Student: The target is an acyl-CoA thioesterase from Actinomycetota, possibly just one domain of it: MRVAWVDTDAGGRIHFTAAFRWAEAAETALRRRLGLLEGWADYPRRRVEAEYRAVLRFEDELTVRIRPERVGRTSITWAWEVLRGEELCVDGRHTVVHVDQEGRPAPLPDRVREGLG

The starting binder is a nanobody: EVQLVESGGGLVQAGGSLRLSCAASGFTFSKSLMYWYRQAPGKQRVVVASITKRGSTYYSNSVKGRFTISRDNAKNTVYLQMNSLKPEDTAVYYCARFTFKGGELIDHWGQGTQVTVSS

Predicted starting complex, target first:
Amino acid sequence: MRVAWVDTDAGGRIHFTAAFRWAEAAETALRRRLGLLEGWADYPRRRVEAEYRAVLRFEDELTVRIRPERVGRTSITWAWEVLRGEELCVDGRHTVVHVDQEGRPAPLPDRVREGLG
Amino acid sequence: EVQLVESGGGLVQAGGSLRLSCAASGFTFSKSLMYWYRQAPGKQRVVVASITKRGSTYYSNSVKGRFTISRDNAKNTVYLQMNSLKPEDTAVYYCARFTFKGGELIDHWGQGTQVTVSS
């Protein structure tokens, strides 16, 4: 994929939030590939973090890699990387929590836990 | 080496039935989540069904009530019973398994078996 104009800030670098959108898209694509999209709207974010290592600019070609780093009883921590070629430009994590209808943490469905664990 | 070998495909009339088999080797089958995917002409591979090591099943909306996934751990085999077949079910059907190794997703696919449903 390529850095779009909308992904940049006034300084000509990526907006600091752009990598989180790319990581979310990668998570969704992985869950789709594994048949794990049912109920995915019930996984609000609890924590996000990122380390910015190299500057990304408009029209840079990038690859996003994502993996399940930890699969807990009610939560999943995703680790992700944004690469330009082989250069690691941004890496980070986000934690999602499976919730019930009242917004309370609930156990991960078995096929989610087995499919990611 | 992981090997997945599908069989049981063929030509069938609409409303008919087929049973697909996937013989597995090279991993601990009884502890693995197993999948059936299909790929219609000109389309991407999509999940049809899955079965957990404990026997819990998942089906895509397009096949719920018509298809049944099952497993026989003694034979290292996963099955897909396909009933009430429709022309829209025409596809190559693949058995699949996924693992995460060193943080990378490793996918294993069979060669696929053709299912053709004539109207």
């Amino acid at each position: 994929m390529r850095v779009a104009w909308v992904d940049t800030d006034a300084g000509g670098r990526i907006h600091f939030t752009a990598a989180f959108r790319w990581a979310e898209a990668a998570e969704t694509a992985l869950r789709r590939r594994l048949g794990l999209l049912e109920g995915w709207a019930d996984y609000p974010r609890r924590r996000v973090e990122a380390e910015y290592r190299a500057v990304l600019r408009f029209e840079d070609e990038l690859t996003v890699r994502i993996r399940p780093e930890r699969v807990g009883r009610t939560s999943i921590t995703w680790a992700w990387e944004v690469l330009r070629g082989e250069e690691l430009c941004v890496d980070g994590r986000h934690t999602v929590v499976h919730v019930d209808q009242e917004g309370r943490p609930a156990p991960l469905p078995d096929r989610v836990r087995e499919g990611l664990g | 080496e992981v090997q997945l070998v599908e069989s049981g495909g063929g030509l069938v009339q609409a409303g008919g039935s087929l049973r697909l088999s996937c013989a597995a080797s090279g991993f601990t089958f009884s502890k693995s989540l197993m999948y059936w995917y299909r790929q219609a002409p000109g389309k991407q591979r999509v999940v049809v069904a899955s079965i957990t090591k404990r026997g819990s099943t998942y089906y895509s909306n397009s096949v719920k009530g018509r298809f049944t996934i099952s497993r026989d751990n003694a034979k290292n085999t996963v099955y897909l019973q396909m009933n009430s077949l429709k022309p829209e079910d025409t596809a190559v059907y693949y058995c699949a398994r996924f693992t995460f190794k060193g943080g990378e997703l490793i996918d294993h696919w069979g060669q696929g078996t053709q299912v053709t449903v004539s109207s």

How does it sit?

Tutor: Its CDR3 covers a hydrophobic patch, with Phe100 against target Leu30, Leu34, Pro68 and Leu116. Binder Tyr35, Phe98 and Leu105 also gather around target Leu34. Next door, target Arg33 forms a salt bridge with binder Asp107 and, through its backbone, a hydrogen bond with framework Tyr37. CDR2 lies against target Arg111 and Glu114, both helical. Numbering is sequential along each chain, with no antibody scheme. All structures and binding changes here are computed, not measured.

Student: How would you describe the impact of p.Asp107Glu on binding?

Tutor: Positive, the prediction says. This CDR3 residue keeps its salt bridge to target Arg33, while binder Leu105 loses touch with that arginine. Glutamate's extra methylene may let the charges meet more comfortably. The mutant becomes the baseline, the best design so far, on which further edits are made.

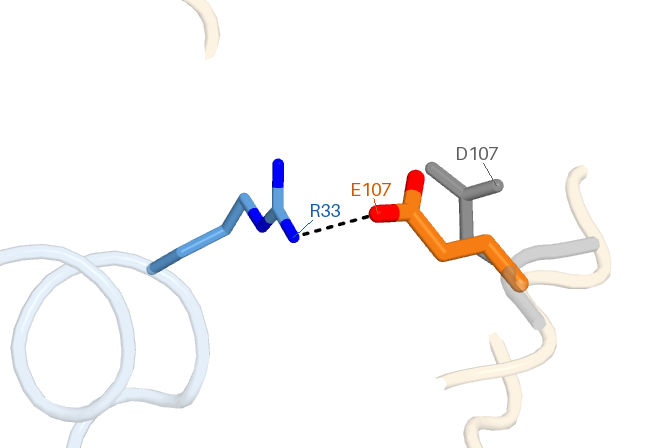
The p.Asp107Glu edit beside target Arg33, with the old side chain gray, the new one orange and the target blue. Here and below, any dashes link polar atoms that lie close in one sampled model; the description keeps to bonds found in a majority of the models.

Student: Would you rate p.Gly103Gln as positive, negative or null for affinity?

Tutor: Negative, as modelled. Gly103 in CDR3 only grazes target Arg67, whereas glutamine rests against it. The added contact doesn't explain the loss; perhaps the loop needs glycine's backbone freedom. Glycine stays.

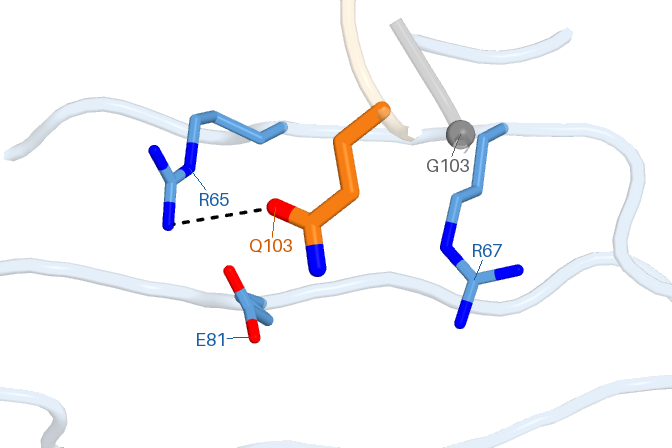
The p.Gly103Gln edit with target Arg65, Arg67 and Glu81.

Student: I'm thinking about p.Thr52Val/p.Tyr58Trp. Worth it?

Tutor: Not for binding; no real change is expected. In CDR2, valine is shaped like threonine and meets the same target residues, Asp110, Arg111 and Glu114. Trp58 keeps tyrosine's contact with target Arg111, adding target Gly35 and a hydrogen bond to target Glu38. That brings no net benefit, so neither edit is kept.

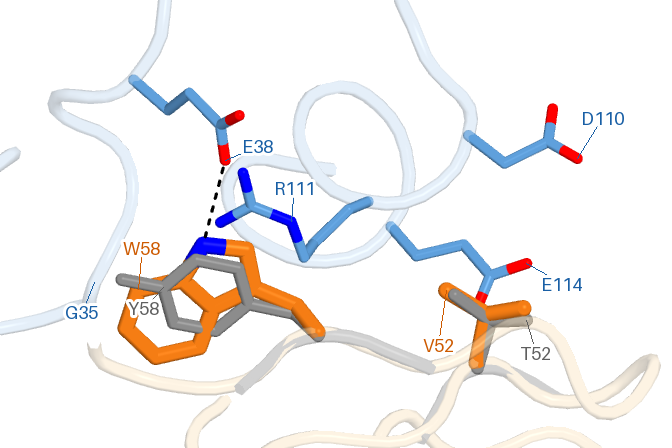
The p.Thr52Val/p.Tyr58Trp edits among target Gly35, Glu38, Asp110, Arg111 and Glu114.

Student: Good or bad for binding: p.Met34Leu/p.Phe98His?

Tutor: Good, by the prediction. Binder position 34, in CDR1, has no steady target contact before or after. His98 lies against target Leu34 as phenylalanine does, and binder Tyr58 gains contact with target Gly35. A smaller, more polar ring may fit better, or the CDR1 edit may act within the nanobody; this mutant can't separate them. Both join the baseline.

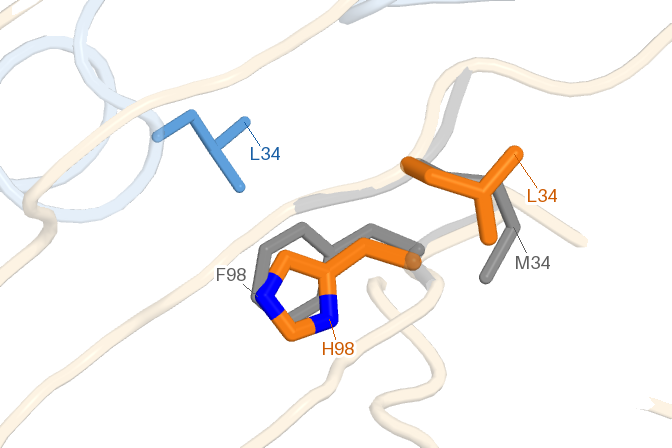
The p.Met34Leu/p.Phe98His edits with target Leu34.

Student: What impact does p.Ser50Gly/p.His98Ala have?

Tutor: A strongly negative one is predicted. In the baseline, Ser50 of CDR2 skims target Arg111 and His98 meets target Leu34. The mutant can't be placed reliably, so its contacts are unknown. Trimming both side chains plausibly removes support from the interface. The baseline stands.

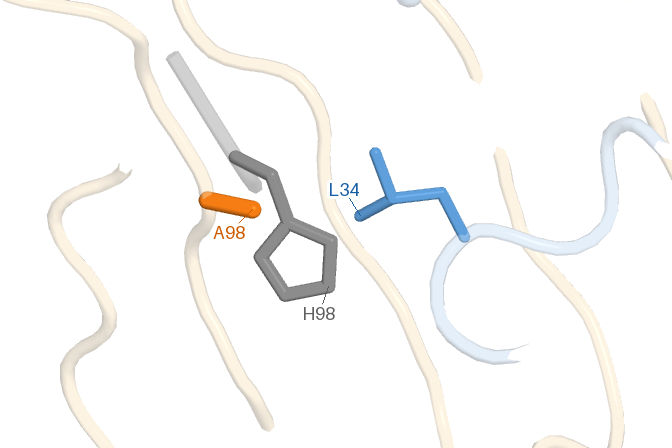
The p.His98Ala edit beside target Leu34.

Student: How would you rate p.Thr99Ser for affinity?

Tutor: Null, according to the model. Either residue at this CDR3 position only brushes target Gly117, so threonine's methyl group seems to matter little. Thr99 remains.

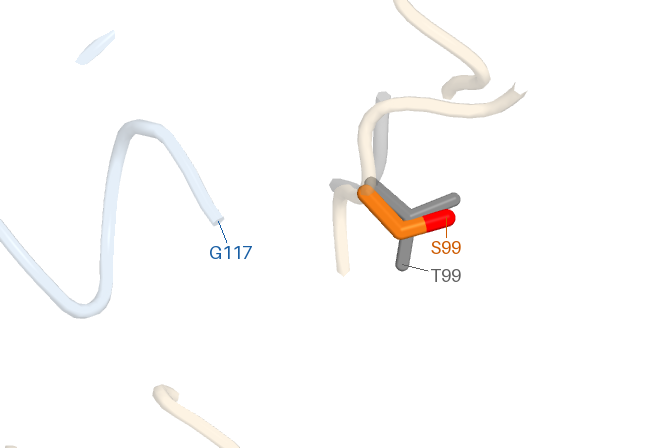
The p.Thr99Ser edit near target Gly117.

Student: Is p.His98Tyr worth making?

Tutor: Probably not; binding is predicted to fall sharply. Both rings touch target Leu34, so the contacts alone don't explain it. Tyrosine is longer than histidine or the original phenylalanine, and its hydroxyl may be hard to accommodate there. The baseline keeps His98.

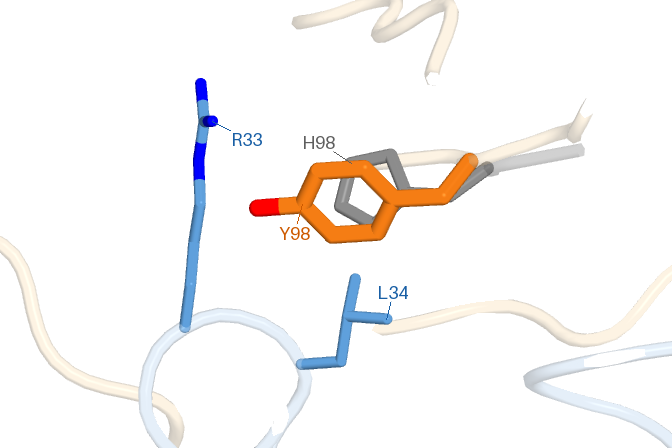
The p.His98Tyr edit with target Arg33 and Leu34.

Student: Is p.Phe100Ser/p.Leu105Phe good or bad for binding?

Tutor: Very bad, as computed. Ser100 gives up phenylalanine's hydrophobic patch and sits by target Gly117, hydrogen bonding backbone to backbone. Phe105 extends leucine's contact with target Leu34 to Leu30 and Pro68, and binder Gly103 gains a backbone hydrogen bond to target Arg67. Neither edited residue reaches target Leu116, though, and the relocated ring apparently can't replace one at position 100. Both edits are dropped.

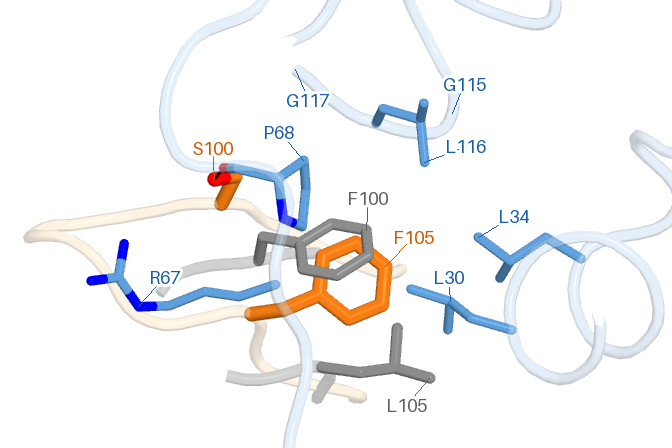
The p.Phe100Ser/p.Leu105Phe edits among target Leu30, Leu34, Arg67, Pro68, Leu116 and Gly117.

Student: How would you describe the effect of p.Ser56Thr/p.Phe100Trp?

Tutor: Positive for predicted binding. Trp100 retains target Leu30, Pro68 and Leu116, trades Leu34 for Arg67, and hydrogen bonds to the backbone of target Gly115. Its indole offers a broad surface and an NH donor that phenylalanine lacks. In CDR2, Thr56 grazes target Asp110 and Arg111, where serine has no steady contact. The contacts point toward tryptophan, but neither edit is tested alone. Both enter the baseline.

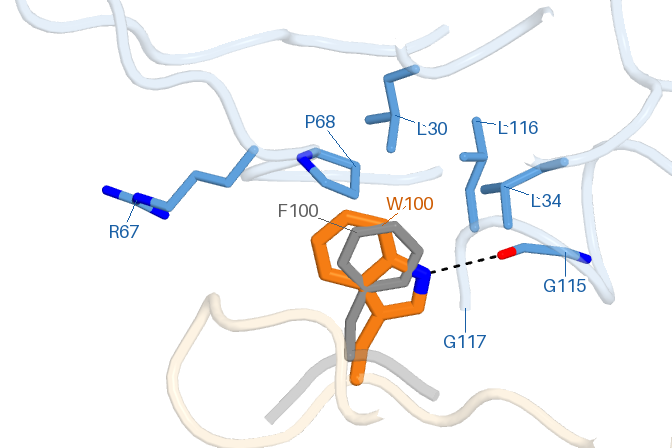
The p.Phe100Trp edit among target Leu30, Leu34, Arg67, Pro68, Gly115 and Leu116.

Student: Positive, negative or null for affinity: p.Tyr58Gln/p.His98Trp?

Tutor: Strongly negative in the model. Gln58 loses tyrosine's contact with target Gly35 but hydrogen bonds to target Glu38 and Arg111. Trp98 reaches target Arg33 as well as Leu34. Binder Tyr35 gains a hydrogen bond to target Leu34's backbone, while binder Arg54 loses its salt bridge to target Asp110. Crowding at 98 would agree with the tyrosine result, though either edit could be responsible. Neither is kept.

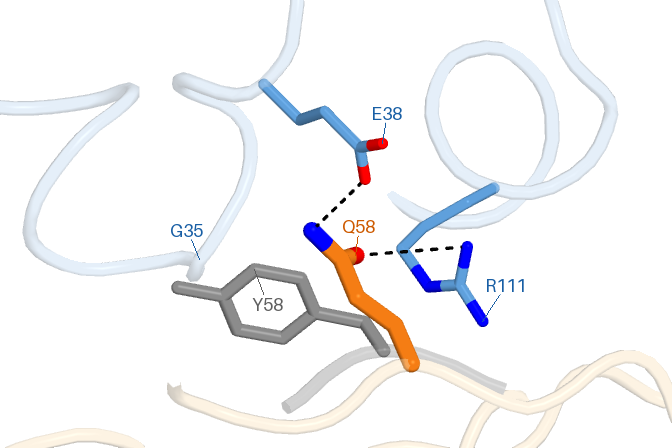
The p.Tyr58Gln edit with target Gly35, Glu38 and Arg111.

Student: What about p.Thr52Asn? Worth it?

Tutor: Probably not; weaker binding is expected. Threonine spans target Asp110, Arg111 and Glu114, while asparagine engages only Glu114, with a hydrogen bond. Binder Lys53 loses its hold on that glutamate, backbone hydrogen bond included, and binder Tyr35 leaves target Leu34. Binder Arg54 now pairs with target Glu114, and framework Val47 meets target Leu34 and Gly35, without making up the difference. A compact, branched side chain may suit this helix better, and Thr52 stays.

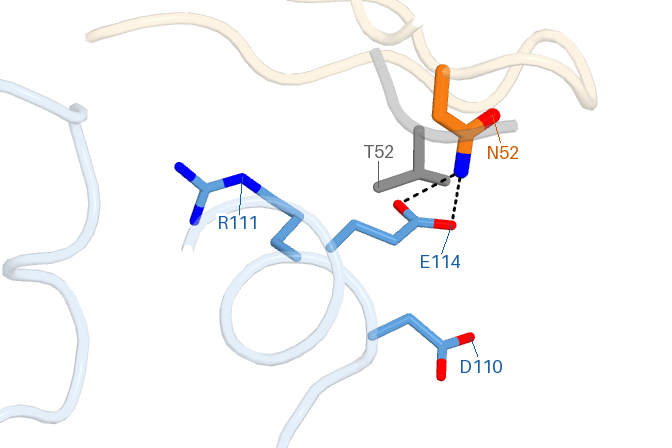
The p.Thr52Asn edit beside target Asp110, Arg111 and Glu114.

Student: Good or bad: p.Thr52Tyr/p.Glu107Thr?

Tutor: Bad, with a large predicted drop. Tyr52 keeps target Arg111 and Glu114 but loses Asp110, and binder Lys53 again loses its backbone hydrogen bond to target Glu114. Thr107 offers target Arg33 a hydrogen bond in place of the salt bridge. Added bulk and lost charge could both contribute. The baseline is unchanged.

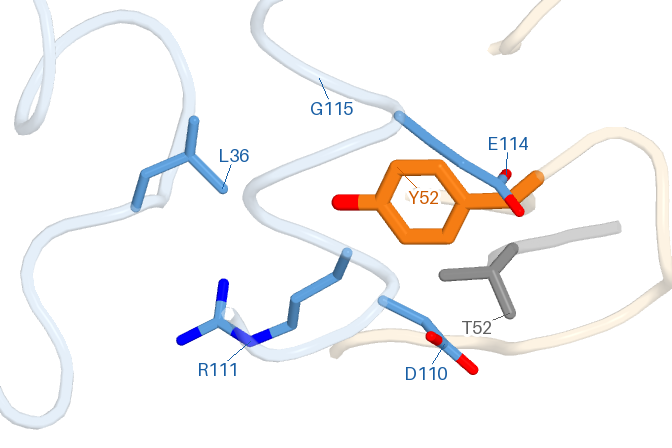
The p.Thr52Tyr edit with target Asp110, Arg111 and Glu114.

Student: How does p.Tyr35Leu/p.Thr52Asn affect binding?

Tutor: Very negatively, the model suggests. No trustworthy arrangement emerges to compare with binder Tyr35 on target Leu34, or binder Thr52 on the target helix. Asn52 is already unfavorable alone, and removing the CDR1 ring may add to the cost. Neither edit goes forward.

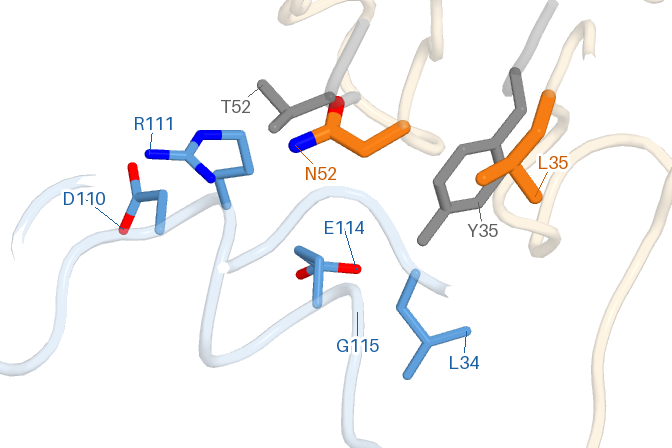
The p.Tyr35Leu/p.Thr52Asn edits with target Leu34, Asp110, Arg111 and Glu114.

Student: What rating would you give p.His98Phe/p.Trp100Phe?

Tutor: Negative for predicted affinity, by a wide margin. Both positions revert to their starting residues. Phe98 still touches target Leu34; Phe100 regains that leucine but loses target Arg67 and the hydrogen bond to target Gly115. Binder Tyr35 recovers its bond to target Leu34's backbone, to no avail. His98 and Trp100 stay, supported here as a pair.

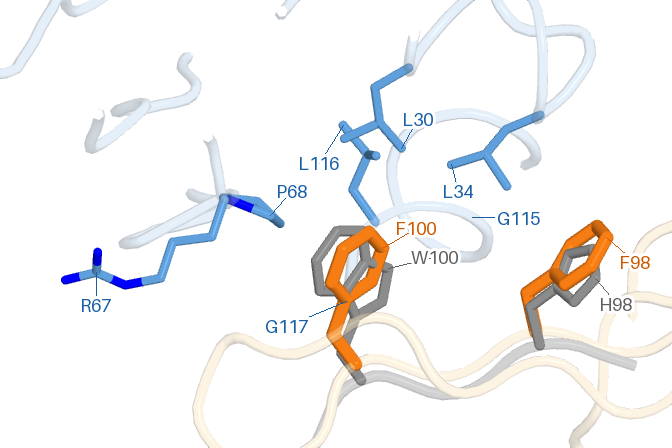
The p.His98Phe/p.Trp100Phe edits among target Leu30, Leu34, Arg67, Pro68, Gly115 and Leu116.

Student: Would p.Leu33Tyr/p.Tyr58Ala be worthwhile?

Tutor: Probably not; binding is predicted to fall. In CDR1, Tyr33 adds target Arg111 and Gly115 to leucine's contact with Glu114. Ala58 keeps target Arg111 but loses Gly35. Binder Tyr35 bonds to target Leu34's backbone and binder Thr56 settles against target Arg111, while binder Thr52 leaves target Asp110. Losing the ring at 58 may outweigh the gains, or Tyr33 may fit poorly. Both are set aside.

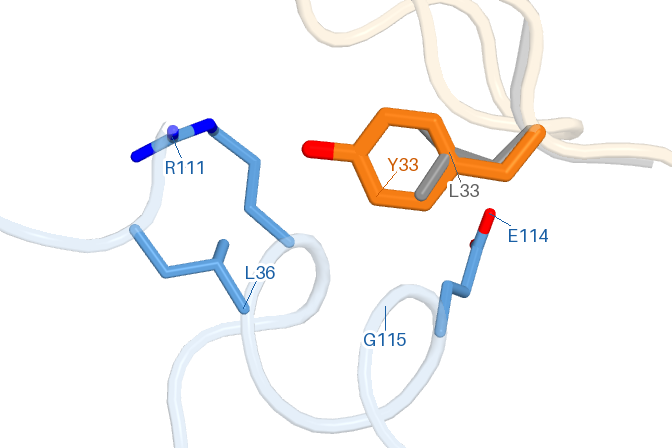
The p.Leu33Tyr edit near target Leu36, Arg111, Glu114 and Gly115.

Student: Is p.Gly103Ile good or bad?

Tutor: Bad for modelled binding. Like glutamine, isoleucine turns a glancing contact with target Arg67 into a fuller one, and binder Val47 gains target Gly35. With both a polar and a hydrophobic replacement losing, a need for glycine's flexibility or small size looks more likely. Gly103 remains.

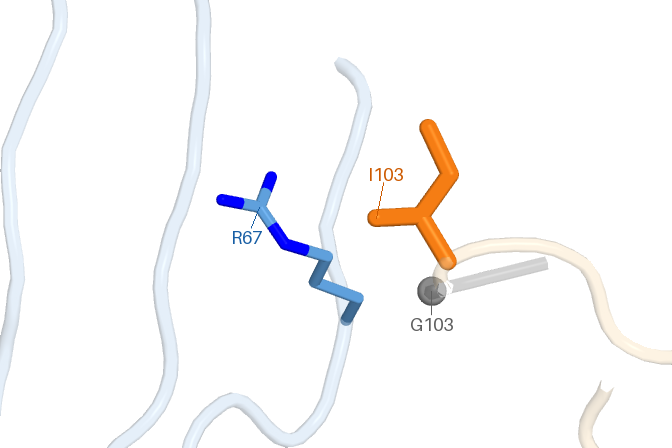
The p.Gly103Ile edit beside target Arg67.

Student: How would you describe the impact of p.Thr57Ile?

Tutor: Negligible, as predicted. Both residues at this CDR2 position scarcely reach target Arg111. Binder Arg54 loses its salt bridge to target Asp110, suggesting that this pairing is dispensable. The baseline keeps threonine.

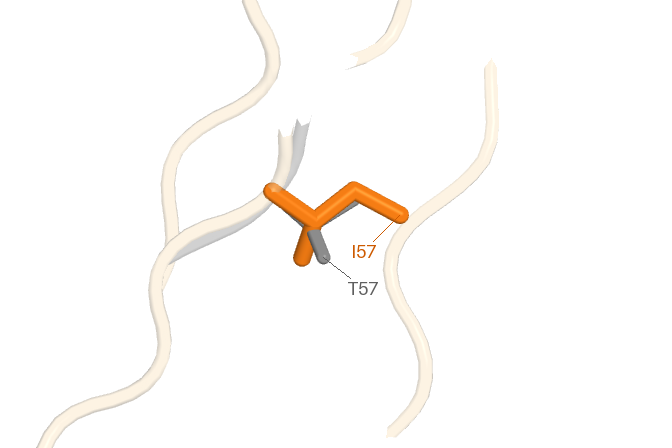
The p.Thr57Ile edit, with no target residue near enough to draw.

Student: Would you rate p.Leu33Pro/p.Thr56Tyr positive, negative or null?

Tutor: Negative for computed affinity. Pro33 retains little of leucine's contact with target Glu114. Tyr56 leans on target Asp110, which threonine only brushes, but binder Thr52 loses that aspartate and binder Tyr35 loses target Leu34. Proline's constrained backbone might disturb CDR1, though its effect isn't isolated. Neither edit is adopted.

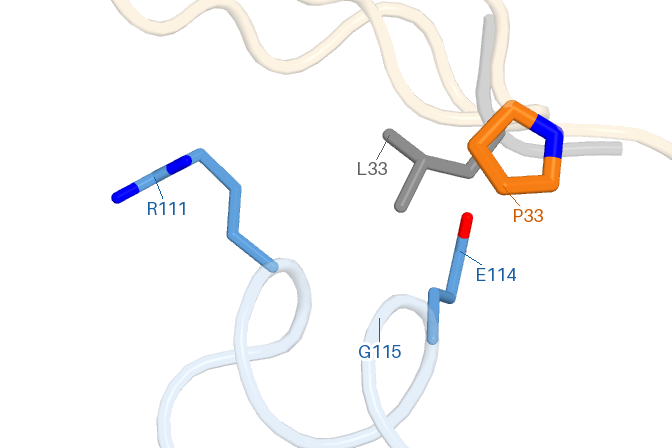
The p.Leu33Pro edit with target Arg111, Glu114 and Gly115.

Student: I'm considering p.Tyr35Leu/p.Tyr58Thr. Worth it?

Tutor: Probably not; a steep fall in binding is predicted. Leu35 hardly reaches target Leu34, and Thr58 only skims target Gly35 and Arg111, all of which the tyrosines cover. Binder Leu33 loses target Glu114, and binder Thr52 swaps target Asp110 and Arg111 for a hydrogen bond to Glu114. Binder Arg54 and Thr56 pick up contacts on that helix, but the shorter side chains seem to leave the interface underfilled. The baseline holds.

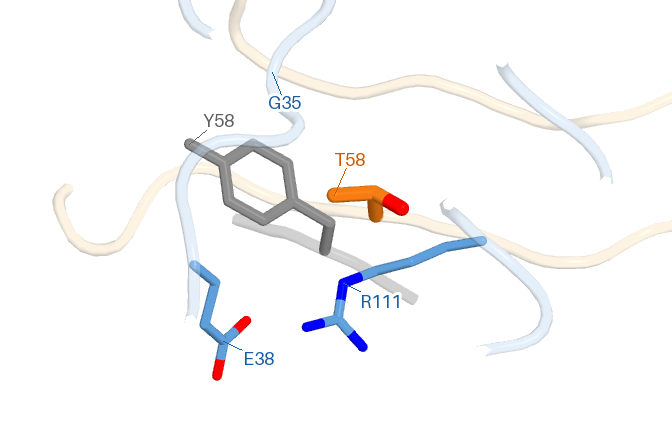
The p.Tyr58Thr edit near target Gly35, Glu38 and Arg111.

Student: Which design comes out best overall?

Tutor: The one carrying p.Met34Leu/p.Ser56Thr/p.Phe98His/p.Phe100Trp/p.Asp107Glu. It is predicted to bind far better than the start, with moderate confidence in the modelled interface. Its sequence is: EVQLVESGGGLVQAGGSLRLSCAASGFTFSKSLLYWYRQAPGKQRVVVASITKRGTTYYSNSVKGRFTISRDNAKNTVYLQMNSLKPEDTAVYYCARHTWKGGELIEHWGQGTQVTVSS

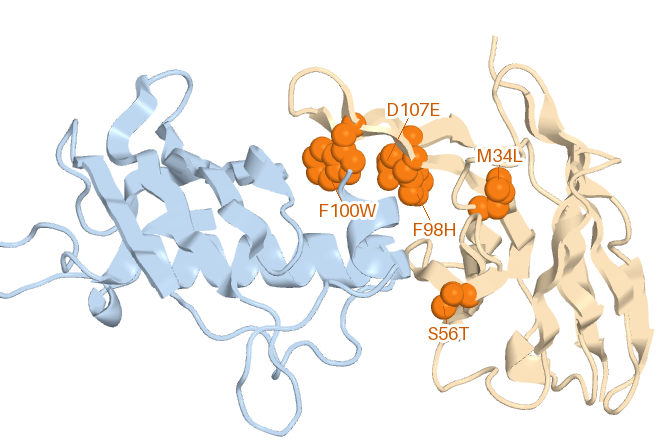
The whole final complex, with the target pale blue, the binder pale orange and side chains that differ from the start as orange spheres.

Student: So what does this target want from a binder?

Tutor: In CDR3, the predictions favor a large aromatic at 100 over target Leu30, Pro68 and Leu116, with tryptophan also bonding to the target backbone. They favor a compact histidine at 98 against target Leu34, glutamate at 107 opposite target Arg33, and glycine at 103. Elsewhere they favor keeping binder Tyr35 on target Leu34, binder Leu33 and Lys53 on target Glu114, a small branched residue at 52 along that helix, and an aromatic at 58 by target Gly35 and Arg111. Several of these preferences rest on paired edits, so they are less certain.

They argue against bulkier rings at 98, side chains at 103, asparagine or tyrosine at 52, and stripping rings from the interface. Peripheral edits at 57 and 99 change little, and extra hydrogen bonds are no promise of better predicted binding when they come at the expense of a close fit.